Mutating a nanobody against a Dyadobacter Dabb family protein

The target, a Dabb family protein from Dyadobacter: MFVHNVFFWLKEKDNEAAQQALLAGIKSLEAIESIESVYIGTPASTRRPVIDATYSFAEILVFADEAGHDVYQVHPLHKKFVEECAHLWEKVVIYDVEA

The starting nanobody: QVQLQESGGGLVQPGGSLRLSCAASGFTFGDHAMYWVRQAPEKGLEWVSTISVIFNFIYYKDSVKGRFTVSRDNAKNTLYLQMNSLKPEDAAQYYCAKRRLDGPDYYNFDENNIYRGQGTQVTVSS

Backbone model:
């Protein structure tokens, strides 16, 4: 199992149009067939020094294996997402997990 | 090869208006999101506006929202930026841009990951 965890920080955190655009872009990736499960959200209410709640959106993608992730990375929909949305974020952090 | 040519800049007083144009060639214009970006002296590249294709949205930086209007004419391969109520902080070199997706750091929106033209200067002073 390969889990691709992506965290986005918007340049303009209170810009509602930017929020809606990034969310729409993230959701468009669900159509990529190699993805087994998708979880999309915002920071939960938990607060402790070790918790980073400063991101705007999280996207968690589950693949059967790394090959499914590689198909996702070169997929036309993924390239279009980056083309349309990358100007919206100031920072992206990715944690890839193999289980 | 991607070619972009901006025009329509000039000198205006605060509160004035300008209309920028961008002639595009070397790619299927109607299939790609297009951008306006700007750069003031000794400053980094700043995103201004996006006109989307897939999501059919138009996006603006907060400081220009309500004053600037982006539009495109796909039949003429032309991108436009109508700038109203111009402020001194809007003074910059303005570029139209298209994303480059073939580099290793394409997740960043910066000068290494866009195509742009020579730009057109917008000056706002009394």
């Amino acid at each position: 199992m390969f889990v691709h965890n992506v965290f986005f920080w918007l340049k303009e955190k209170d810009n509602e149009a930017a929020q809606q655009a990034l969310l729409a872009g993230i959701k468009s990736l669900e159509a990529i067939e190699s993805i087994e499960s998708v979880y999309i959200g915002t920071p939960a209410s938990t607060r402790r020094p070790v918790i980073d709640a400063t991101y705007s959106f999280a996207e968690i993608l589950v693949f059967a294996d790394e090959a499914g992730h590689d198909v996702y990375q070169v997929h036309p929909l993924h390239k279009k997402f980056v083309e349309e949305c990358a100007h919206l974020w100031e920072k992206v952090v990715i944690y890839d997990v193999e289980a | 090869q991607v070619q972009l040519q901006e025009s329509g800049g000039g000198l205006v007083q605060p509160g004035g208006s300008l209309r920028l144009s961008c002639a595009a060639s070397g790619f299927t214009f109607g299939d790609h999101a297009m951008y306006w970006v700007r750069q003031a002296p000794e400053k980094g590249l700043e995103w201004v506006s996006t006109i989307s294709v897939i999501f059919n949205f138009i996006y603006y930086k907060d400081s220009v929202k309500g004053r600037f209007t982006v539009s495109r004419d796909n039949a003429k391969n032309t991108l436009y930026l109508q700038m109203n109520s111009l402020k001194p902080e809007d003074a910059a070199q303005y570029y139209c841009a298209k994303r480059r997706l073939d580099g290793p750091d394409y997740y960043n929106f910066d000068e290494n990951n866009i195509y742009r033209g020579q730009g057109t200067q917008v000056t706002v002073s009394s």

The site is mostly helical. It includes the target's stretch from His78 to Trp89, with Glu83, Glu84 and His87, a second helix bearing Ala24, Gly25 and Ser28, and a loop bearing Glu12 and Asn15. The nanobody meets it with all three binding loops (CDR1, CDR2 and CDR3) and some framework residues. Numbering is sequential along each chain and follows no antibody scheme.

Every structure and every verdict on binding here comes from computation, with no experiment behind it. Each mutant is made from the best design so far, called the parent, and mutations are always in the binder.

1. Problem: Phe55 in CDR2 rests against the target's Ala24, Gly25, Ser28 and Glu84. What does Phe55 to Leu do? Solution: Computed binding is about the same, and the parent stays. Leucine keeps only the contacts with Ala24 and Gly25, which suggests that a smaller hydrophobic side chain is enough here.

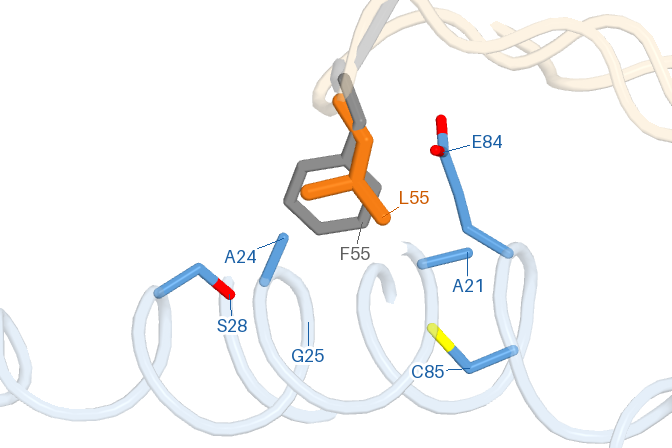
Phe55 to Leu, with the old side chain gray, the new one orange and target residues, including Ala24, Gly25, Ser28 and Glu84, blue. These views use one predicted model apiece and draw its polar contacts as dashes; only those that persist from model to model count as bonds in the text.

2. Problem: Phe109 in CDR3 lies against target His87. What follows from Phe109 to Glu? Solution: The predicted gain is large, and this mutant becomes the parent. The glutamate forms a salt bridge with target Lys11. Elsewhere, binder His32 gains contact with target Glu83, while binder Phe55 reaches target Phe81 and makes a backbone hydrogen bond to Glu84. Charge pairing probably helps, though the closer fit of the other loops may matter too.

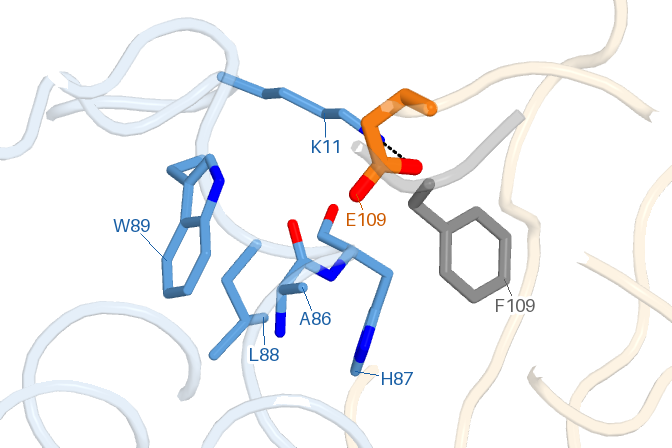
Phe109 to Glu, with target Lys11, His87 and Trp89.

3. Problem: Ala33 in CDR1 sits against target Glu84. How does Ala33 to Asn fare? Solution: Computed binding goes down sharply, and the parent is kept. The mutant cannot be placed on the target with confidence, so its contacts are unknown. A larger, polar amide may fit badly in a space that suits a methyl group.

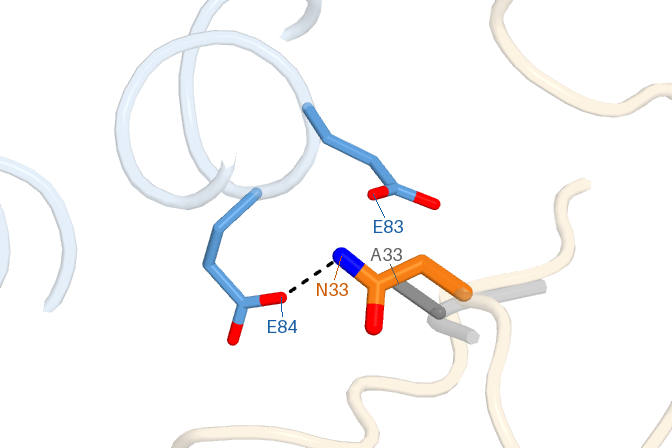
Ala33 to Asn, with target Glu83 and Glu84.

4. Problem: Asp31 in CDR1 hydrogen-bonds through its backbone to target Lys80. What happens with Asp31 to Phe? Solution: The mutant is a poorer predicted binder and is set aside. The backbone bond survives, so the contacts do not explain the loss. Possibly an exposed position near a lysine suits an acid better than an oily ring.

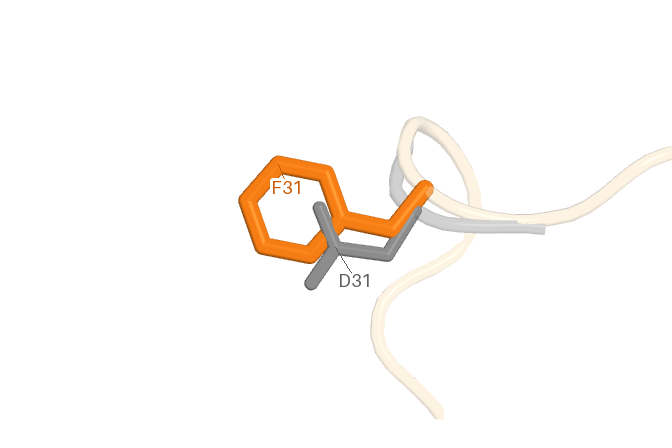
Asp31 to Phe, with no target residue near enough to be drawn.

5. Problem: The methyl group of Ala33 touches target Glu84. What is the effect of Ala33 to Leu? Solution: It brings a predicted loss, so alanine stays. Leucine touches target Glu84 and His87, but its neighbours lose their hold. Binder His32 no longer packs against target Glu83, and the hydrogen bonds from binder Tyr35 to target Glu83 and binder Val53 to target Glu84 disappear. Extra bulk seems to disturb the fit, and asparagine may fare worse still because it adds polarity too.

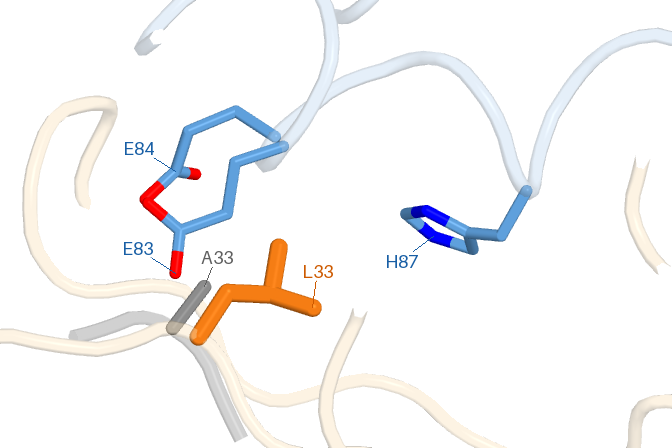
Ala33 to Leu, with target Glu83, Glu84 and His87.

6. Problem: Tyr35 in CDR1 leans on target His87 and hydrogen-bonds to the backbone of target Glu83. What comes of Tyr35 to Phe? Solution: Computed binding goes up, and Phe35 is carried forward. The ring still meets His87, while the hydrogen bond goes with the hydroxyl. That bond may not have repaid the cost of taking a polar group out of water.

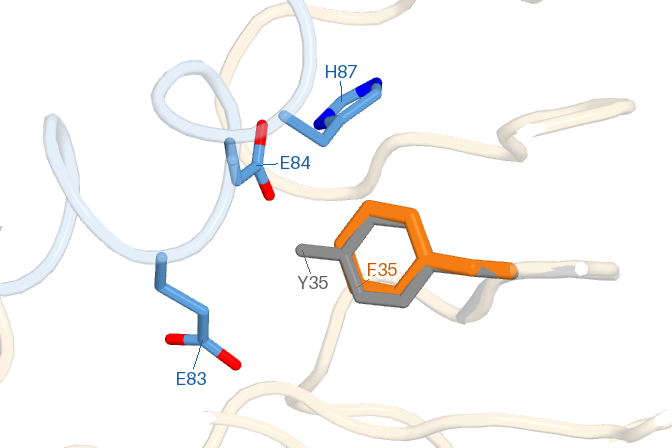
Tyr35 to Phe, with target Glu83, Glu84 and His87.

7. Problem: With Phe35 now in the parent, Ala33 still contacts target Glu84. What does Ala33 to Asn do in this setting? Solution: Again there is a large predicted loss, and the mutation is dropped. No reliable model of the complex emerges. The trouble apparently lies with asparagine at this spot, whether or not the nearby ring has a hydroxyl.

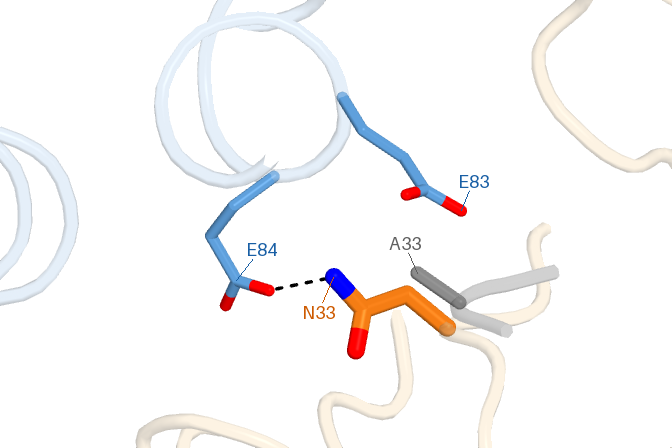
Ala33 to Asn, beside target Glu83 and Glu84.

8. Problem: Tyr59 in CDR2 hydrogen-bonds to target Glu12 and touches target Asn15, Ala18, His87 and Leu88. How does Tyr59 to Lys turn out? Solution: This is a far poorer predicted binder, and the parent stands. Its position on the target is uncertain. Lysine could in principle pair with Glu12, but a flexible, charged chain probably cannot replace a ring that spans several parts of the site.

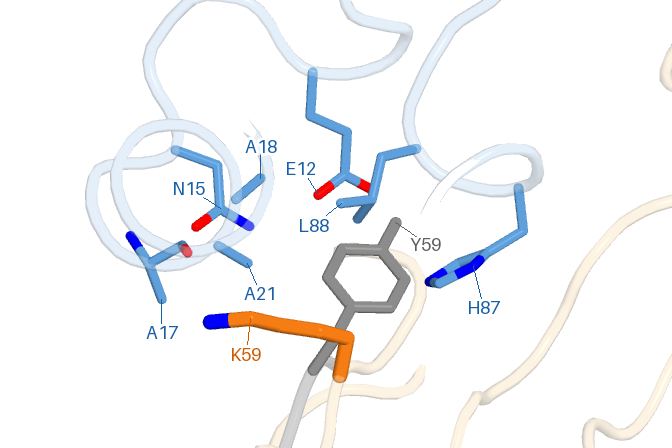
Tyr59 to Lys, with target Glu12, Asn15, Ala18, His87 and Leu88.

9. Problem: Phe55 now contacts target Gly25, Ser28, Phe81, Glu84 and Cys85, and Tyr107 in CDR3 contacts target Val82. What do Phe55 to Leu and Tyr107 to Phe do together? Solution: They give a predicted gain, and both enter the parent. Leu55 retains Gly25 and Glu84, including a backbone hydrogen bond to the latter. Phe107 lies against target His78, Val82 and Trp89, and its backbone bonds to Trp89. Binder Phe57 gains contact with target Glu84, while binder Ser52 and Tyr106 lose hydrogen bonds to target Glu84 and His78, respectively. The broader packing of Phe107 may help, but neither mutation can take the credit alone.

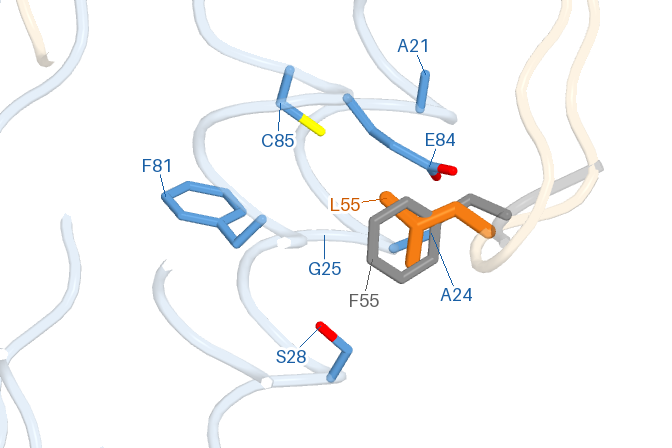
Phe55 to Leu, with target Gly25, Ser28, Phe81, Glu84 and Cys85.

10. Problem: Val53 in CDR2 makes a backbone hydrogen bond to target Glu84. What results from Val53 to Thr? Solution: Computed binding goes down, so valine remains. Threonine adds a side-chain bond to Glu84, and the backbone of binder Ala33 bonds to target Glu83, but binder Ile54 loses its packing against Glu84. The new bonds may be worth less than that packing and the cost of burying a hydroxyl.

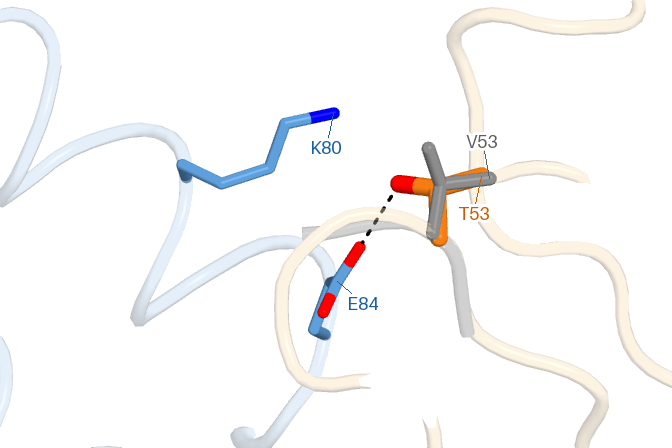
Val53 to Thr, with target Lys80 and Glu84.

11. Problem: Leu101 in CDR3 covers target Lys79, Val82 and Glu83. What about Leu101 to Phe? Solution: Predicted binding holds level, and the parent is retained. The ring covers the same residues. At target Glu83, binder Ala33 gains a backbone hydrogen bond and binder His32 loses its packing. This patch seems to accept either hydrophobic shape.

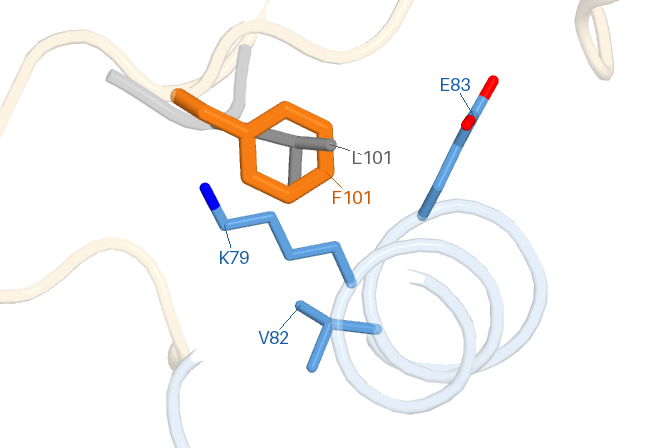
Leu101 to Phe, with target Lys79, Val82 and Glu83.

12. Problem: Phe107 touches target His78, Val82 and Trp89, with a backbone bond to Trp89. What does the reversal, Phe107 to Tyr, do? Solution: There is no clear predicted gain or loss, and Phe107 stays. Tyrosine keeps His78 and Val82, gives up Trp89 and hydrogen-bonds to target Gln73. The exchange appears about even, which cautions against crediting the gain in mutant 9 to Phe107 alone.

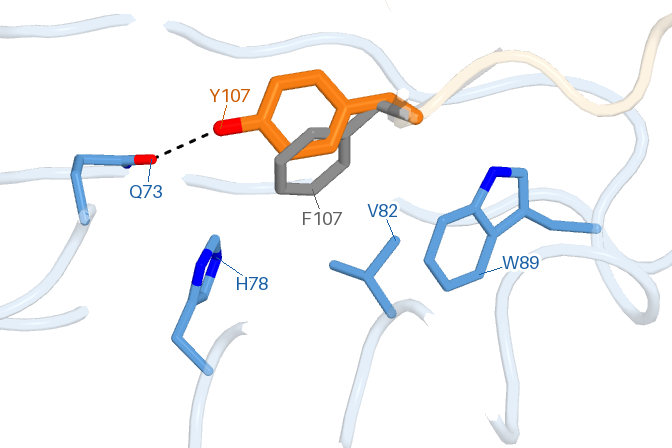
Phe107 to Tyr, with target Gln73, His78, Val82 and Trp89.

13. Problem: Tyr106 in CDR3 rests on target Val82. How does the design respond to Tyr106 to Pro? Solution: Computed binding hardly moves, and the parent keeps its tyrosine. Proline only grazes target Val82 and Ala86. The aromatic contact therefore seems to contribute little, and the loop appears to tolerate a more constrained backbone.

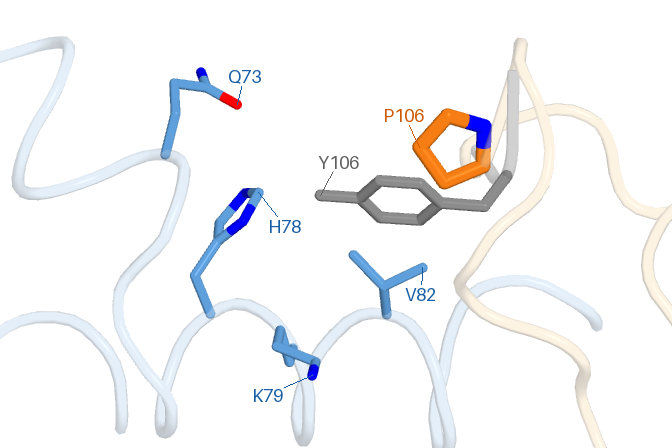
Tyr106 to Pro, with target Gln73, His78, Lys79 and Val82.

14. Problem: In CDR2, Ile54 touches target Lys80, Leu55 touches target Gly25, and both meet target Glu84 through packing and backbone hydrogen bonds. What happens with Ile54 to Lys plus Leu55 to Thr? Solution: The pair causes a large predicted loss, and neither is kept. No trustworthy bound arrangement is found. The new lysine may be repelled by target Lys80, and both mutations make a hydrophobic loop tip more polar, but their effects cannot be separated.

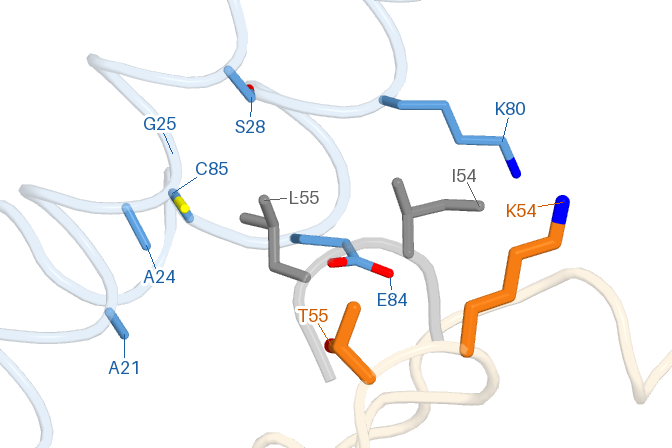
Ile54 to Lys and Leu55 to Thr, laid onto the parent's pose, with target Gly25, Lys80 and Glu84.

15. Problem: Ser52 in CDR2 now makes only faint contact with target Glu84. What does Ser52 to Lys bring? Solution: Computed binding goes down steeply, and serine stays. The modelled complex is too uncertain to show contacts. Although lysine complements the charge of Glu84, there is probably too little room for it where the loop wraps around that residue.

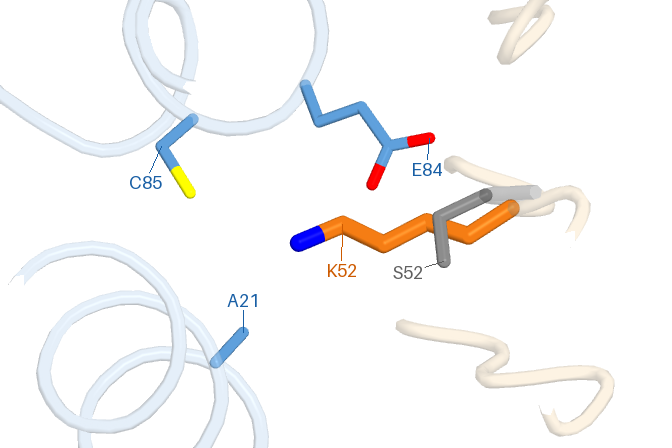
Ser52 to Lys, laid onto the parent's pose, with target Ala21, Glu84 and Cys85.

16. Problem: Starting from the same light contact with target Glu84, how does Ser52 to His fare? Solution: It makes a far poorer predicted binder and is discarded. Histidine presses against Glu84 and hydrogen-bonds to its side chain and backbone. However, binder Ala33 and Phe57 lose their packing there, and binder Leu55 loses its backbone bond. Leu55 and Phe57 now touch target Ala24, and Phe57 also reaches target Gln20. As with lysine, size is the likely fault, with one large residue displacing several neighbours.

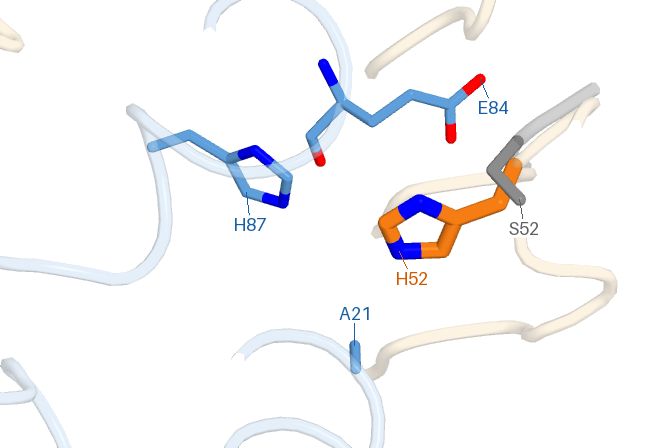
Ser52 to His, with target Ala21, Glu84 and His87.

17. Problem: Tyr106 has target Val82 as its packing partner. What is the result of Tyr106 to Leu? Solution: The mutant is a comparable predicted binder, and the parent is unchanged. Leucine just brushes target Val82 and Ala86, and binder Asp110 gains a salt bridge with target Lys11 without evident net benefit. Like proline, leucine suggests that this side chain matters little.

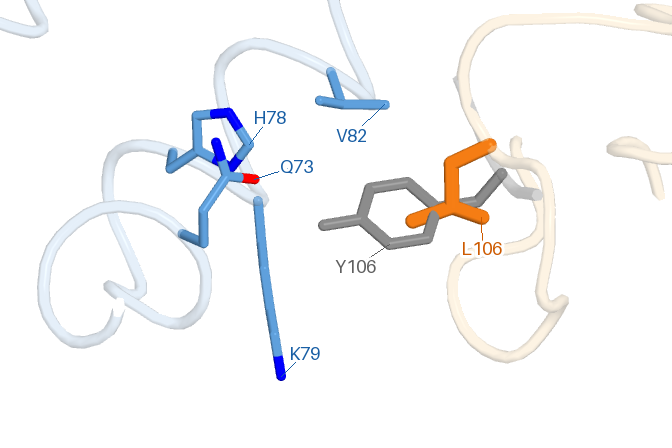
Tyr106 to Leu, with target Gln73, His78, Lys79 and Val82.

18. Problem: Tyr59 hydrogen-bonds to target Glu12 and lies among target Asn15, Ala18, His87 and Leu88. What does Tyr59 to Phe do? Solution: Computed binding is essentially unchanged, so tyrosine remains. Phenylalanine loses the hydrogen bond but preserves all the packing. Set beside the lysine mutant, this suggests that the ring matters and the hydroxyl is optional.

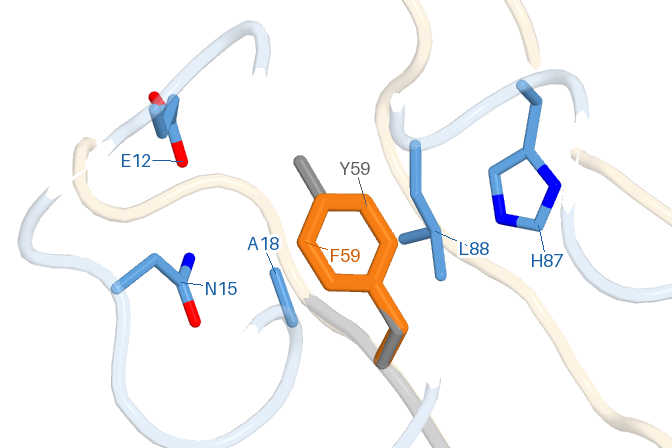
Tyr59 to Phe, with target Glu12, Asn15, Ala18, His87 and Leu88.

The best design overall is mutant 9, which carries Tyr35 to Phe, Phe55 to Leu, Tyr107 to Phe and Phe109 to Glu. It is a far better predicted binder than the starting nanobody, and its interface is modelled with confidence.

Its sequence: QVQLQESGGGLVQPGGSLRLSCAASGFTFGDHAMFWVRQAPEKGLEWVSTISVILNFIYYKDSVKGRFTVSRDNAKNTLYLQMNSLKPEDAAQYYCAKRRLDGPDYFNEDENNIYRGQGTQVTVSS

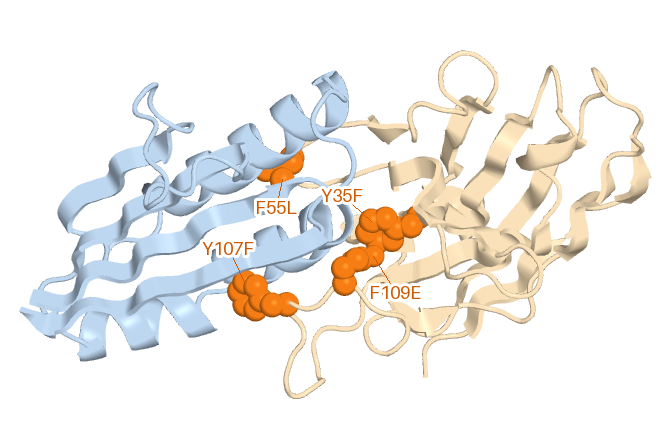
The whole final complex, with the target pale blue, the binder pale orange and the side chains that differ from the start as orange spheres.

What does this target want from a binder? The predictions favor a close fit around its Glu84 and His87. Glu84 is held by the backbone of binder residues 53 to 55 and flanked by binder Ala33 and Phe57. That arrangement does best with small residues at 33 and 52 and hydrophobic ones along 53 to 55, where either leucine or phenylalanine serves at 55. Target His87 is surrounded by binder Phe35, Trp47, Thr50 and Tyr59, with phenylalanine preferred over tyrosine at 35 and either ring accepted at 59.

In CDR3, the predictions strongly favor glutamate over phenylalanine at 109. It first pairs with target Lys11, but in the final model it touches target His87 and hydrogen-bonds to its backbone, so the salt bridge may be only part of its value. The patch around target Val82 is more permissive, accepting leucine or phenylalanine at binder position 101, phenylalanine or tyrosine at 107, and tyrosine, proline or leucine at 106.

The predictions disfavor larger side chains at binder positions 33 and 52, lysine at 59, phenylalanine at 31, threonine at 53, and lysine and threonine together at 54 and 55. They favor preserving the packing around target Glu84 over adding hydrogen bonds to it.